Researcher: The target is tRNA-specific adenosine deaminase from Aquifex aeolicus: MGKEYFLKVALREAKRAFEKGEVPVGAIIVKEGEIISKAHNSVEELKDPTAHAEMLAIKEACRRLNTKYLEGCELYVTLEPCIMCSYALVLSRIEKVIFSALDKKHGGVVSVFNILDEPTLNHRVKWEYYPLEEASELLSEFFKKLRNNII

The starting nanobody, numbered sequentially, is: QVQLVESGGGLVQAGGSLRLSCAASGFTSDNYYMAWFRRAPGKEREFVAAIRWSNGRAFYTDSVKGRFTISRDHAKNTVSLQMNSLRPEDTAVYYCAARNSEYEDDFDWYYWGQGTRVTVSA

Folding the sequences together gives this model.
Amino acid sequence: MGKEYFLKVALREAKRAFEKGEVPVGAIIVKEGEIISKAHNSVEELKDPTAHAEMLAIKEACRRLNTKYLEGCELYVTLEPCIMCSYALVLSRIEKVIFSALDKKHGGVVSVFNILDEPTLNHRVKWEYYPLEEASELLSEFFKKLRNNII
Amino acid sequence: QVQLVESGGGLVQAGGSLRLSCAASGFTSDNYYMAWFRRAPGKEREFVAAIRWSNGRAFYTDSVKGRFTISRDHAKNTVSLQMNSLRPEDTAVYYCAARNSEYEDDFDWYYWGQGTRVTVSA
């Protein structure tokens, strides 16, 4: 199973968020080729400003593996993690994050900050930008609807 | 209107180097990304490297890290791709691309050059 396969699974989660009126971000955590957790953005549903796809996926993976550290795990997410989620990856000791769209306003990896590359951190999360047109299109469609007061 | 013009493509032997250039015009702010994509014969376009114009931060696809360097020249409004240690699998048409930070289209690559051909012989 390749990066694109896992990102497409995360994209299905993003589409579920879209249907609920959430910012359409989906995330999955994979260990040894097996999907451990899947989540999507749930800020409005849970009334929780930290209920980002990454946060929920990390929490579920830790629960399923009965551990606080996700060593050997990779996170696949449809949008560049923000500063909060970027540091949550460091805390969880995830090995790598792969993301499909850049977030020019809130991106914590390359766009606004470089959290994962900060030299003083005690864990190095590898990262990769793997663009998927469908992920970007879904995000653009959501924010067009929001601007036009449809949602 | 944004216009992107690539140059510097050509034929080079494996292990050699080549420098691509992209001249950009028509941007109204410095809040944009410039990127290189490539398309090998019979394949989809793939991401190679990007640079954020405002702060010079660059990032790369894994297969070119350590071999390719993207850079910007503010004075000339150009972006360059220095390609070292070239391999036959780097053979492709290379496209300059850009996205600017208008809120309507924040997530898409909307501006494309015509492409410049790079051929790496064994």

Modeller: All structures and outcomes here are computed predictions, not measurements.

Researcher: Would changing the binder's arginine 99 to tyrosine and tryptophan 109 to methionine hurt binding?

Modeller: No real effect is predicted, so the starting design remains the current lead. In CDR3, Tyr99 packs against target Leu102 and hydrogen-bonds to its backbone, where arginine only grazed it. Met109 trades a hydrogen bond to target Tyr129 for contact with Glu137. The pose shifts, and gains may offset losses.

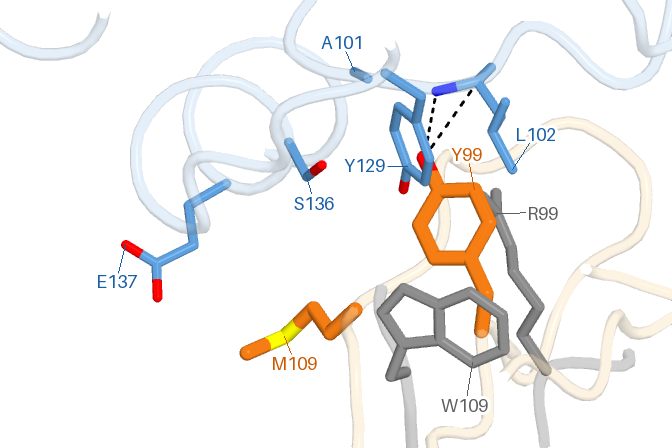
Arginine 99 to tyrosine and tryptophan 109 to methionine, with old side chains gray, new ones orange, and target residues including Leu102, Tyr129 and Glu137 blue. Only one of the repeated predictions is pictured each time, with dashes for its possible hydrogen bonds; only those that persist from model to model count as bonds in the text.

Researcher: How would you describe the impact of arginine 57 to serine?

Modeller: Negative, by prediction, so arginine stays. From CDR2 it hydrogen-bonds to target Asn114 and the Val112 backbone. Serine, probably too short to reach, makes no lasting contact.

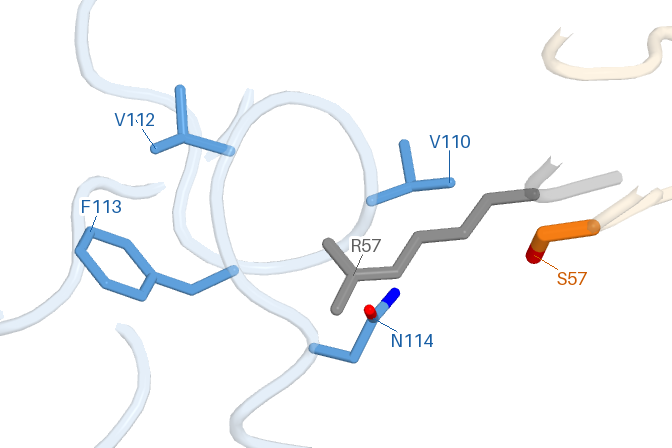
Arginine 57 to serine, near target Val112 and Asn114.

Researcher: Imagine changing only aspartate 108 to leucine. How would affinity compare?

Modeller: Predicted affinity is higher, and this becomes the current lead. The CDR3 aspartate only skims a target helix, whereas leucine rests against its Ser136 and Glu137. Better packing is a plausible reason.

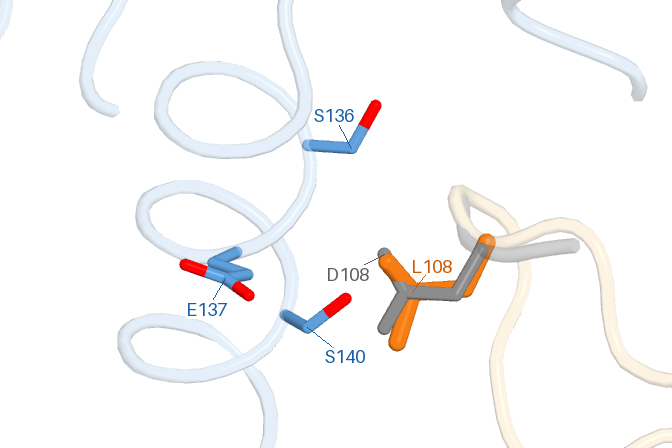
Aspartate 108 to leucine, beside target Ser136, Glu137 and Ser140.

Researcher: Is tryptophan 53 to arginine with serine 101 to threonine a neutral change?

Modeller: No, it's predicted to be detrimental, and the pair is dropped. Neither residue at CDR2 position 53 holds a target contact. In CDR3, Thr101 makes a backbone hydrogen bond to target Lys104, which serine hardly reached. These contacts don't explain the decline.

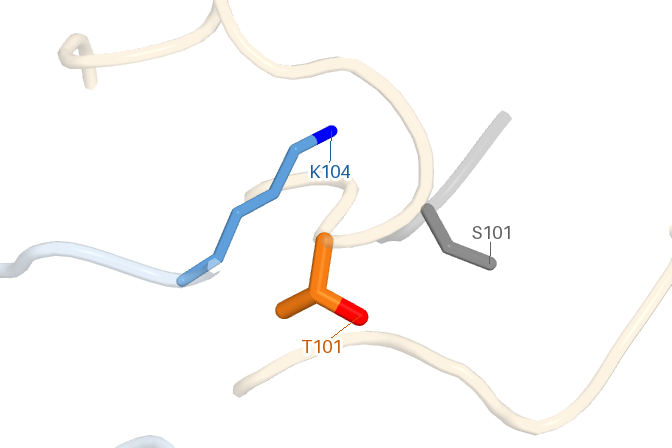
Serine 101 to threonine, beside target Lys104.

Researcher: Would aspartate 105 to serine make binding worse or better?

Modeller: Worse, as modelled, so aspartate stays. Both hydrogen-bond from CDR3 to target Ser140, but the smaller serine no longer packs against it. Binder Arg57 also loses its hydrogen bond to target Asn114, and either loss could matter.

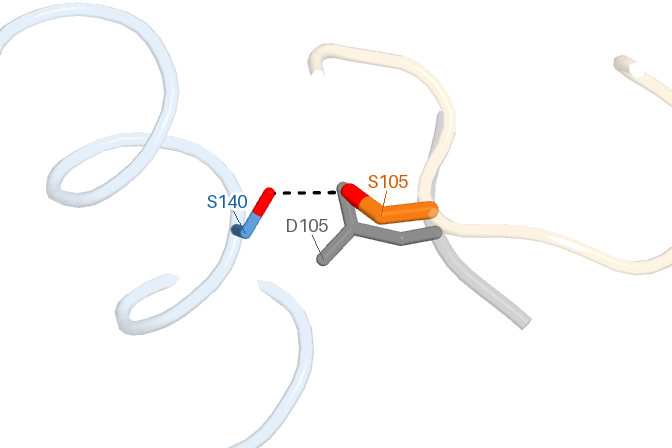
Aspartate 105 to serine, beside target Ser140.

Researcher: Would aspartate 106 to tyrosine hurt how the binder sticks?

Modeller: Yes, it's predicted to hurt, and it isn't kept. Tyrosine lies against the target loop from Asp103 to Lys105, but gives up this CDR3 aspartate's salt bridges to Lys104 and Lys105. Those lysines seem to prefer an acidic partner.

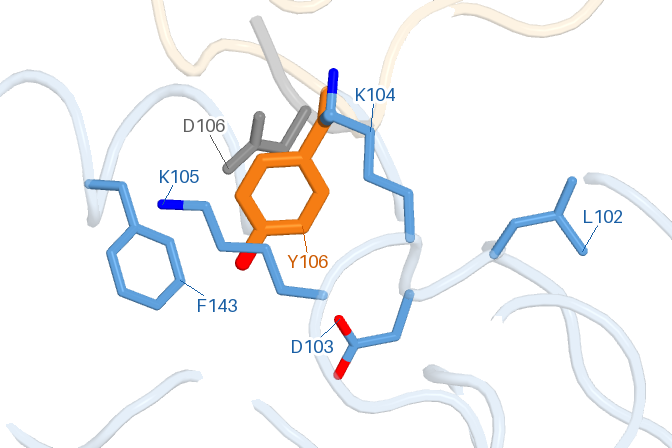
Aspartate 106 to tyrosine, near target Asp103, Lys104 and Lys105.

Researcher: What is the impact of arginine 52 to leucine with serine 101 to threonine?

Modeller: Slightly positive, the prediction says, and both join the current lead. In CDR2, Leu52 exchanges a hydrogen bond to the target's Ser111 backbone for nonpolar contact with Val110. Thr101 turns a glancing contact with target Lys104 into packing and a backbone hydrogen bond. Neither substitution is tested alone, so neither gets the credit.

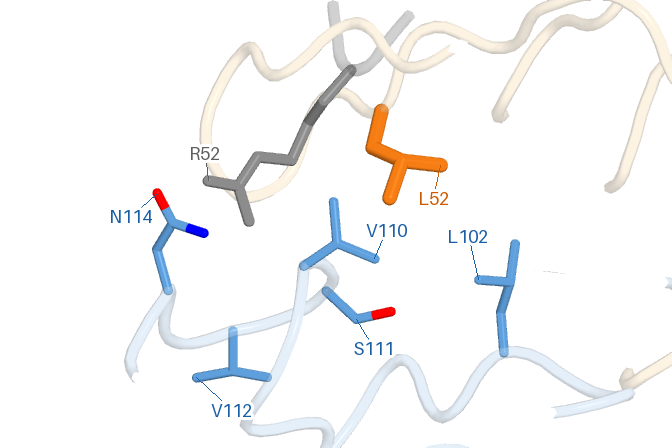
Arginine 52 to leucine, near target Val110 and Ser111.

Researcher: Suppose the only difference is alanine 58 to threonine. How would affinity compare?

Modeller: It's expected to be lower, so alanine stays. Neither side chain engages the target from this CDR2 position. Elsewhere, binder Asp62 loses its salt bridge to target Lys96, but the local contacts offer no explanation.

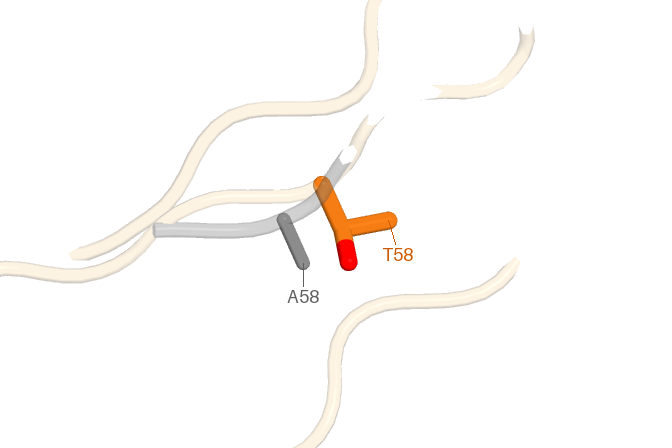
Alanine 58 to threonine, with no target residue close enough to show.

Researcher: Is phenylalanine 107 to histidine neutral for binding?

Modeller: No, it's computed to be detrimental, and it's discarded. This CDR3 phenylalanine sits among target Leu79, Leu139 and Phe143, with backbone hydrogen bonds to Ser136 and Ser140. Histidine merely brushes target Arg147, and the pose shifts. Its polar ring probably suits that hydrophobic patch poorly.

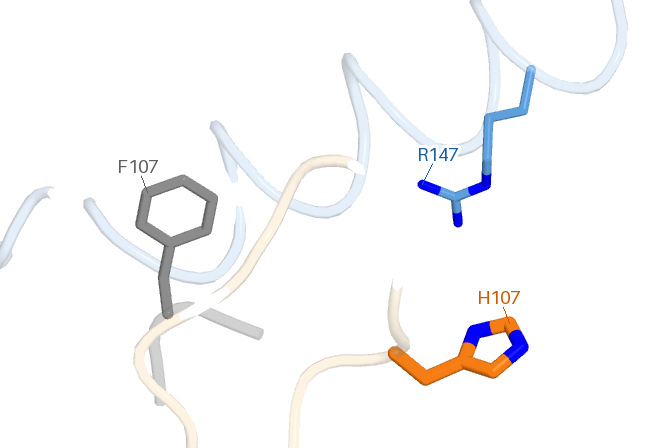
Phenylalanine 107 to histidine, near target Arg147, with the old binder laid onto the new pose.

Researcher: Would arginine 99 to leucine make the binder worse or better?

Modeller: Better, by prediction, and it enters the current lead. Arginine's hydrogen bond to the target's Leu102 backbone disappears, and leucine has no stable target contact, so the benefit may be indirect. Binder Arg57 gains hydrogen bonds to the backbone of target Ser111 and Val112, and binder Asp106 gains a backbone hydrogen bond to target Lys104.

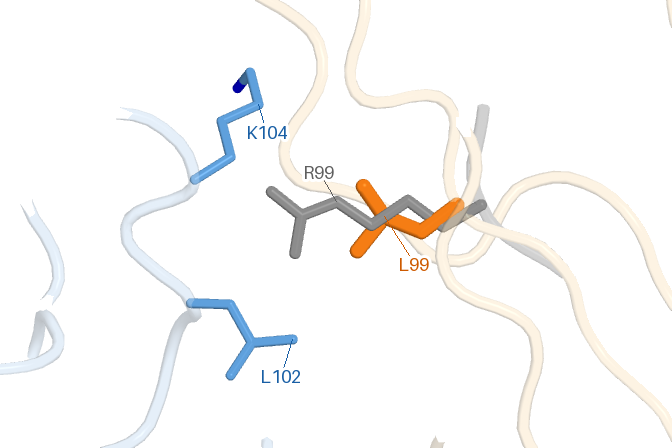
Arginine 99 to leucine, near target Leu102 and Lys104.

Researcher: Would returning leucine 108 to aspartate hurt?

Modeller: Yes, it's predicted to hurt greatly, so leucine stays. Aspartate still contacts target Ser136 and Glu137, and even adds hydrogen bonds to Ser140 and the Glu137 backbone. Those may not repay the cost of pulling a short, charged side chain out of water. Binder Phe59 also loses its packing against target Tyr129.

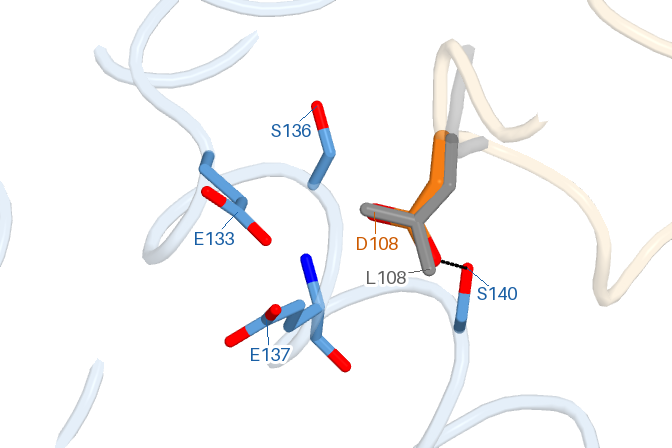
Leucine 108 to aspartate, beside target Ser136, Glu137 and Ser140.

Researcher: How would you describe the effect of aspartate 105 to tyrosine?

Modeller: Negative, as modelled, and it isn't carried forward. In the current lead, Asp105 lies against target Phe143 and Lys144 and forms a salt bridge with Arg147. Tyrosine keeps the Phe143 contact and hydrogen-bonds to target Lys105, but loses the bridge and a backbone hydrogen bond to Ser140. A small acid seems to fit this basic end of the helix better.

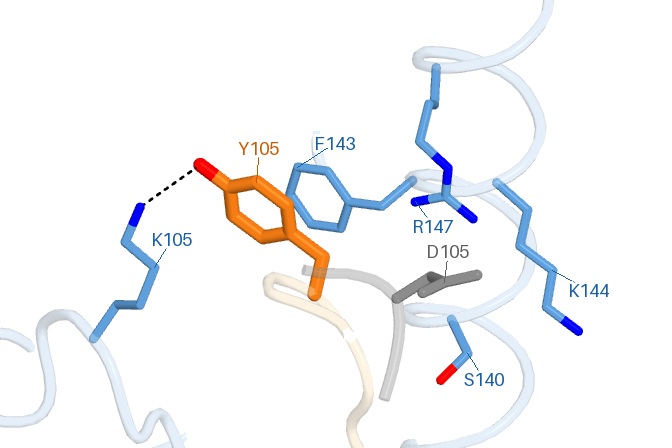
Aspartate 105 to tyrosine, near target Lys105, Phe143 and Arg147.

Researcher: Imagine aspartate 105 to histidine together with leucine 108 to histidine. How would affinity compare?

Modeller: Predicted affinity is lower, so neither is kept. His108 touches target Ser136 and Glu137 as leucine does, while His105 loses the contacts with target Lys144 and Arg147. The missing salt bridge may contribute, but this trial can't separate the substitutions.

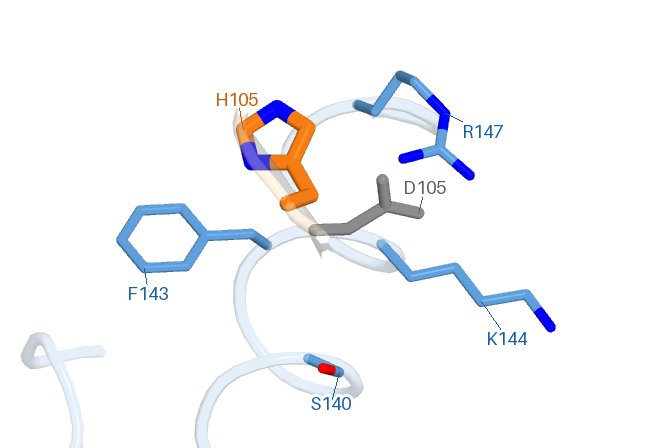
Aspartate 105 to histidine, near target Phe143, Lys144 and Arg147.

Researcher: Is aspartate 106 to tyrosine with phenylalanine 107 to isoleucine neutral?

Modeller: No, it's predicted to be highly detrimental, and both are dropped. Tyr106 gives up a backbone hydrogen bond to target Lys104 and occupies the patch at Leu139 and Phe143 that binder Phe107 held. Ile107 instead meets target Leu102 and Lys104. Refilling the patch apparently doesn't compensate for rearranging CDR3.

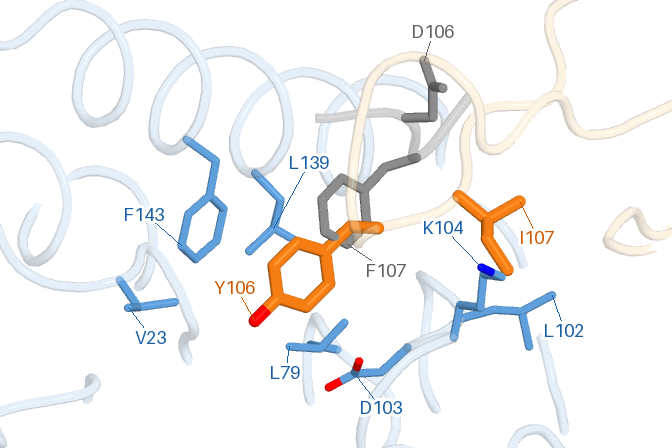
Aspartate 106 to tyrosine and phenylalanine 107 to isoleucine, near target Leu102, Lys104, Leu139 and Phe143.

Researcher: Would tyrosine 33 to phenylalanine with leucine 108 to glutamate hurt?

Modeller: No real effect is expected, and the current lead stands. In CDR1, Phe33 keeps contact with target Leu102 and, lacking the hydroxyl, packs against Ser111 instead of hydrogen-bonding. Glu108 retains leucine's contacts and hydrogen-bonds to target Ser140, though it nears the like-charged Glu137. Its extra length may accommodate a charge better than aspartate does, unless Phe33 masks a cost.

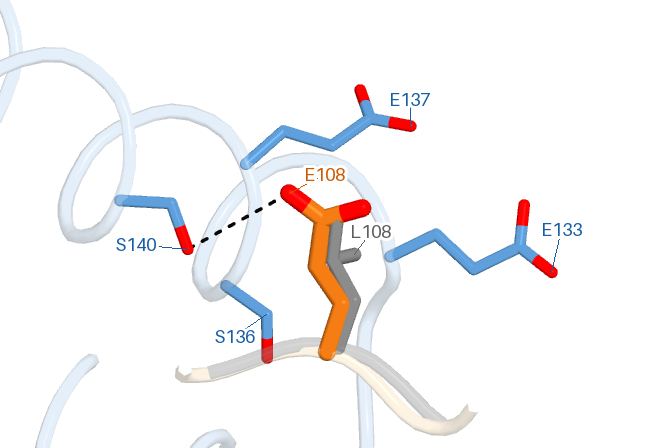
Leucine 108 to glutamate, beside target Ser136, Glu137 and Ser140.

Researcher: Which design is best overall?

Modeller: The one combining arginine 52 to leucine, arginine 99 to leucine, serine 101 to threonine and aspartate 108 to leucine. It is predicted to bind far better than the start, with a confidently modelled interface: QVQLVESGGGLVQAGGSLRLSCAASGFTSDNYYMAWFRRAPGKEREFVAAILWSNGRAFYTDSVKGRFTISRDHAKNTVSLQMNSLRPEDTAVYYCAALNTEYEDDFLWYYWGQGTRVTVSA

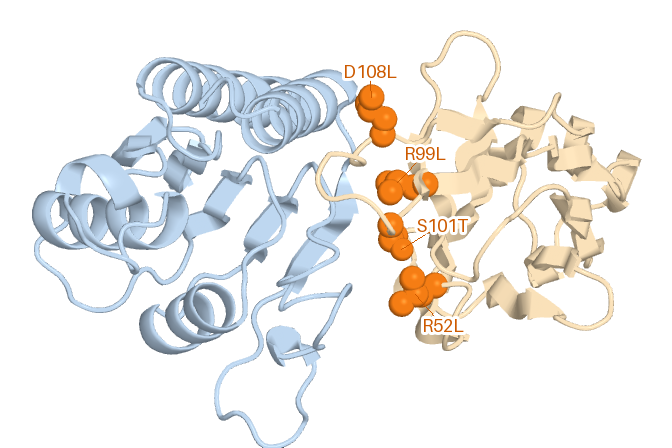
The final complex, with the target pale blue, the binder pale orange and the substituted side chains as orange spheres.

Researcher: What does this target want from a binder?

Modeller: The predictions favor a CDR3 fitted to the target helix from Ser136 to Arg147: aromatic Phe107 on the hydrophobic patch, Leu108 packed alongside, and acidic Asp105 paired with target Arg147. They also favor binder Asp106 by the target's lysine loop, leucine over arginine at binder position 99 and, slightly, Leu52 and Thr101 together.

Elsewhere, the binder's long Arg57 donates hydrogen bonds to the target backbone, while its aromatic Tyr33, Phe47, Phe59 and Trp109 cover the surface around target Leu102 and Tyr129, though none of those four is varied alone.

The predictions disfavor serine at binder position 57, threonine at 58, histidine at 107 and especially aspartate at 108, as well as trading the acids at 105 and 106 for rings, even when those rings make new contacts.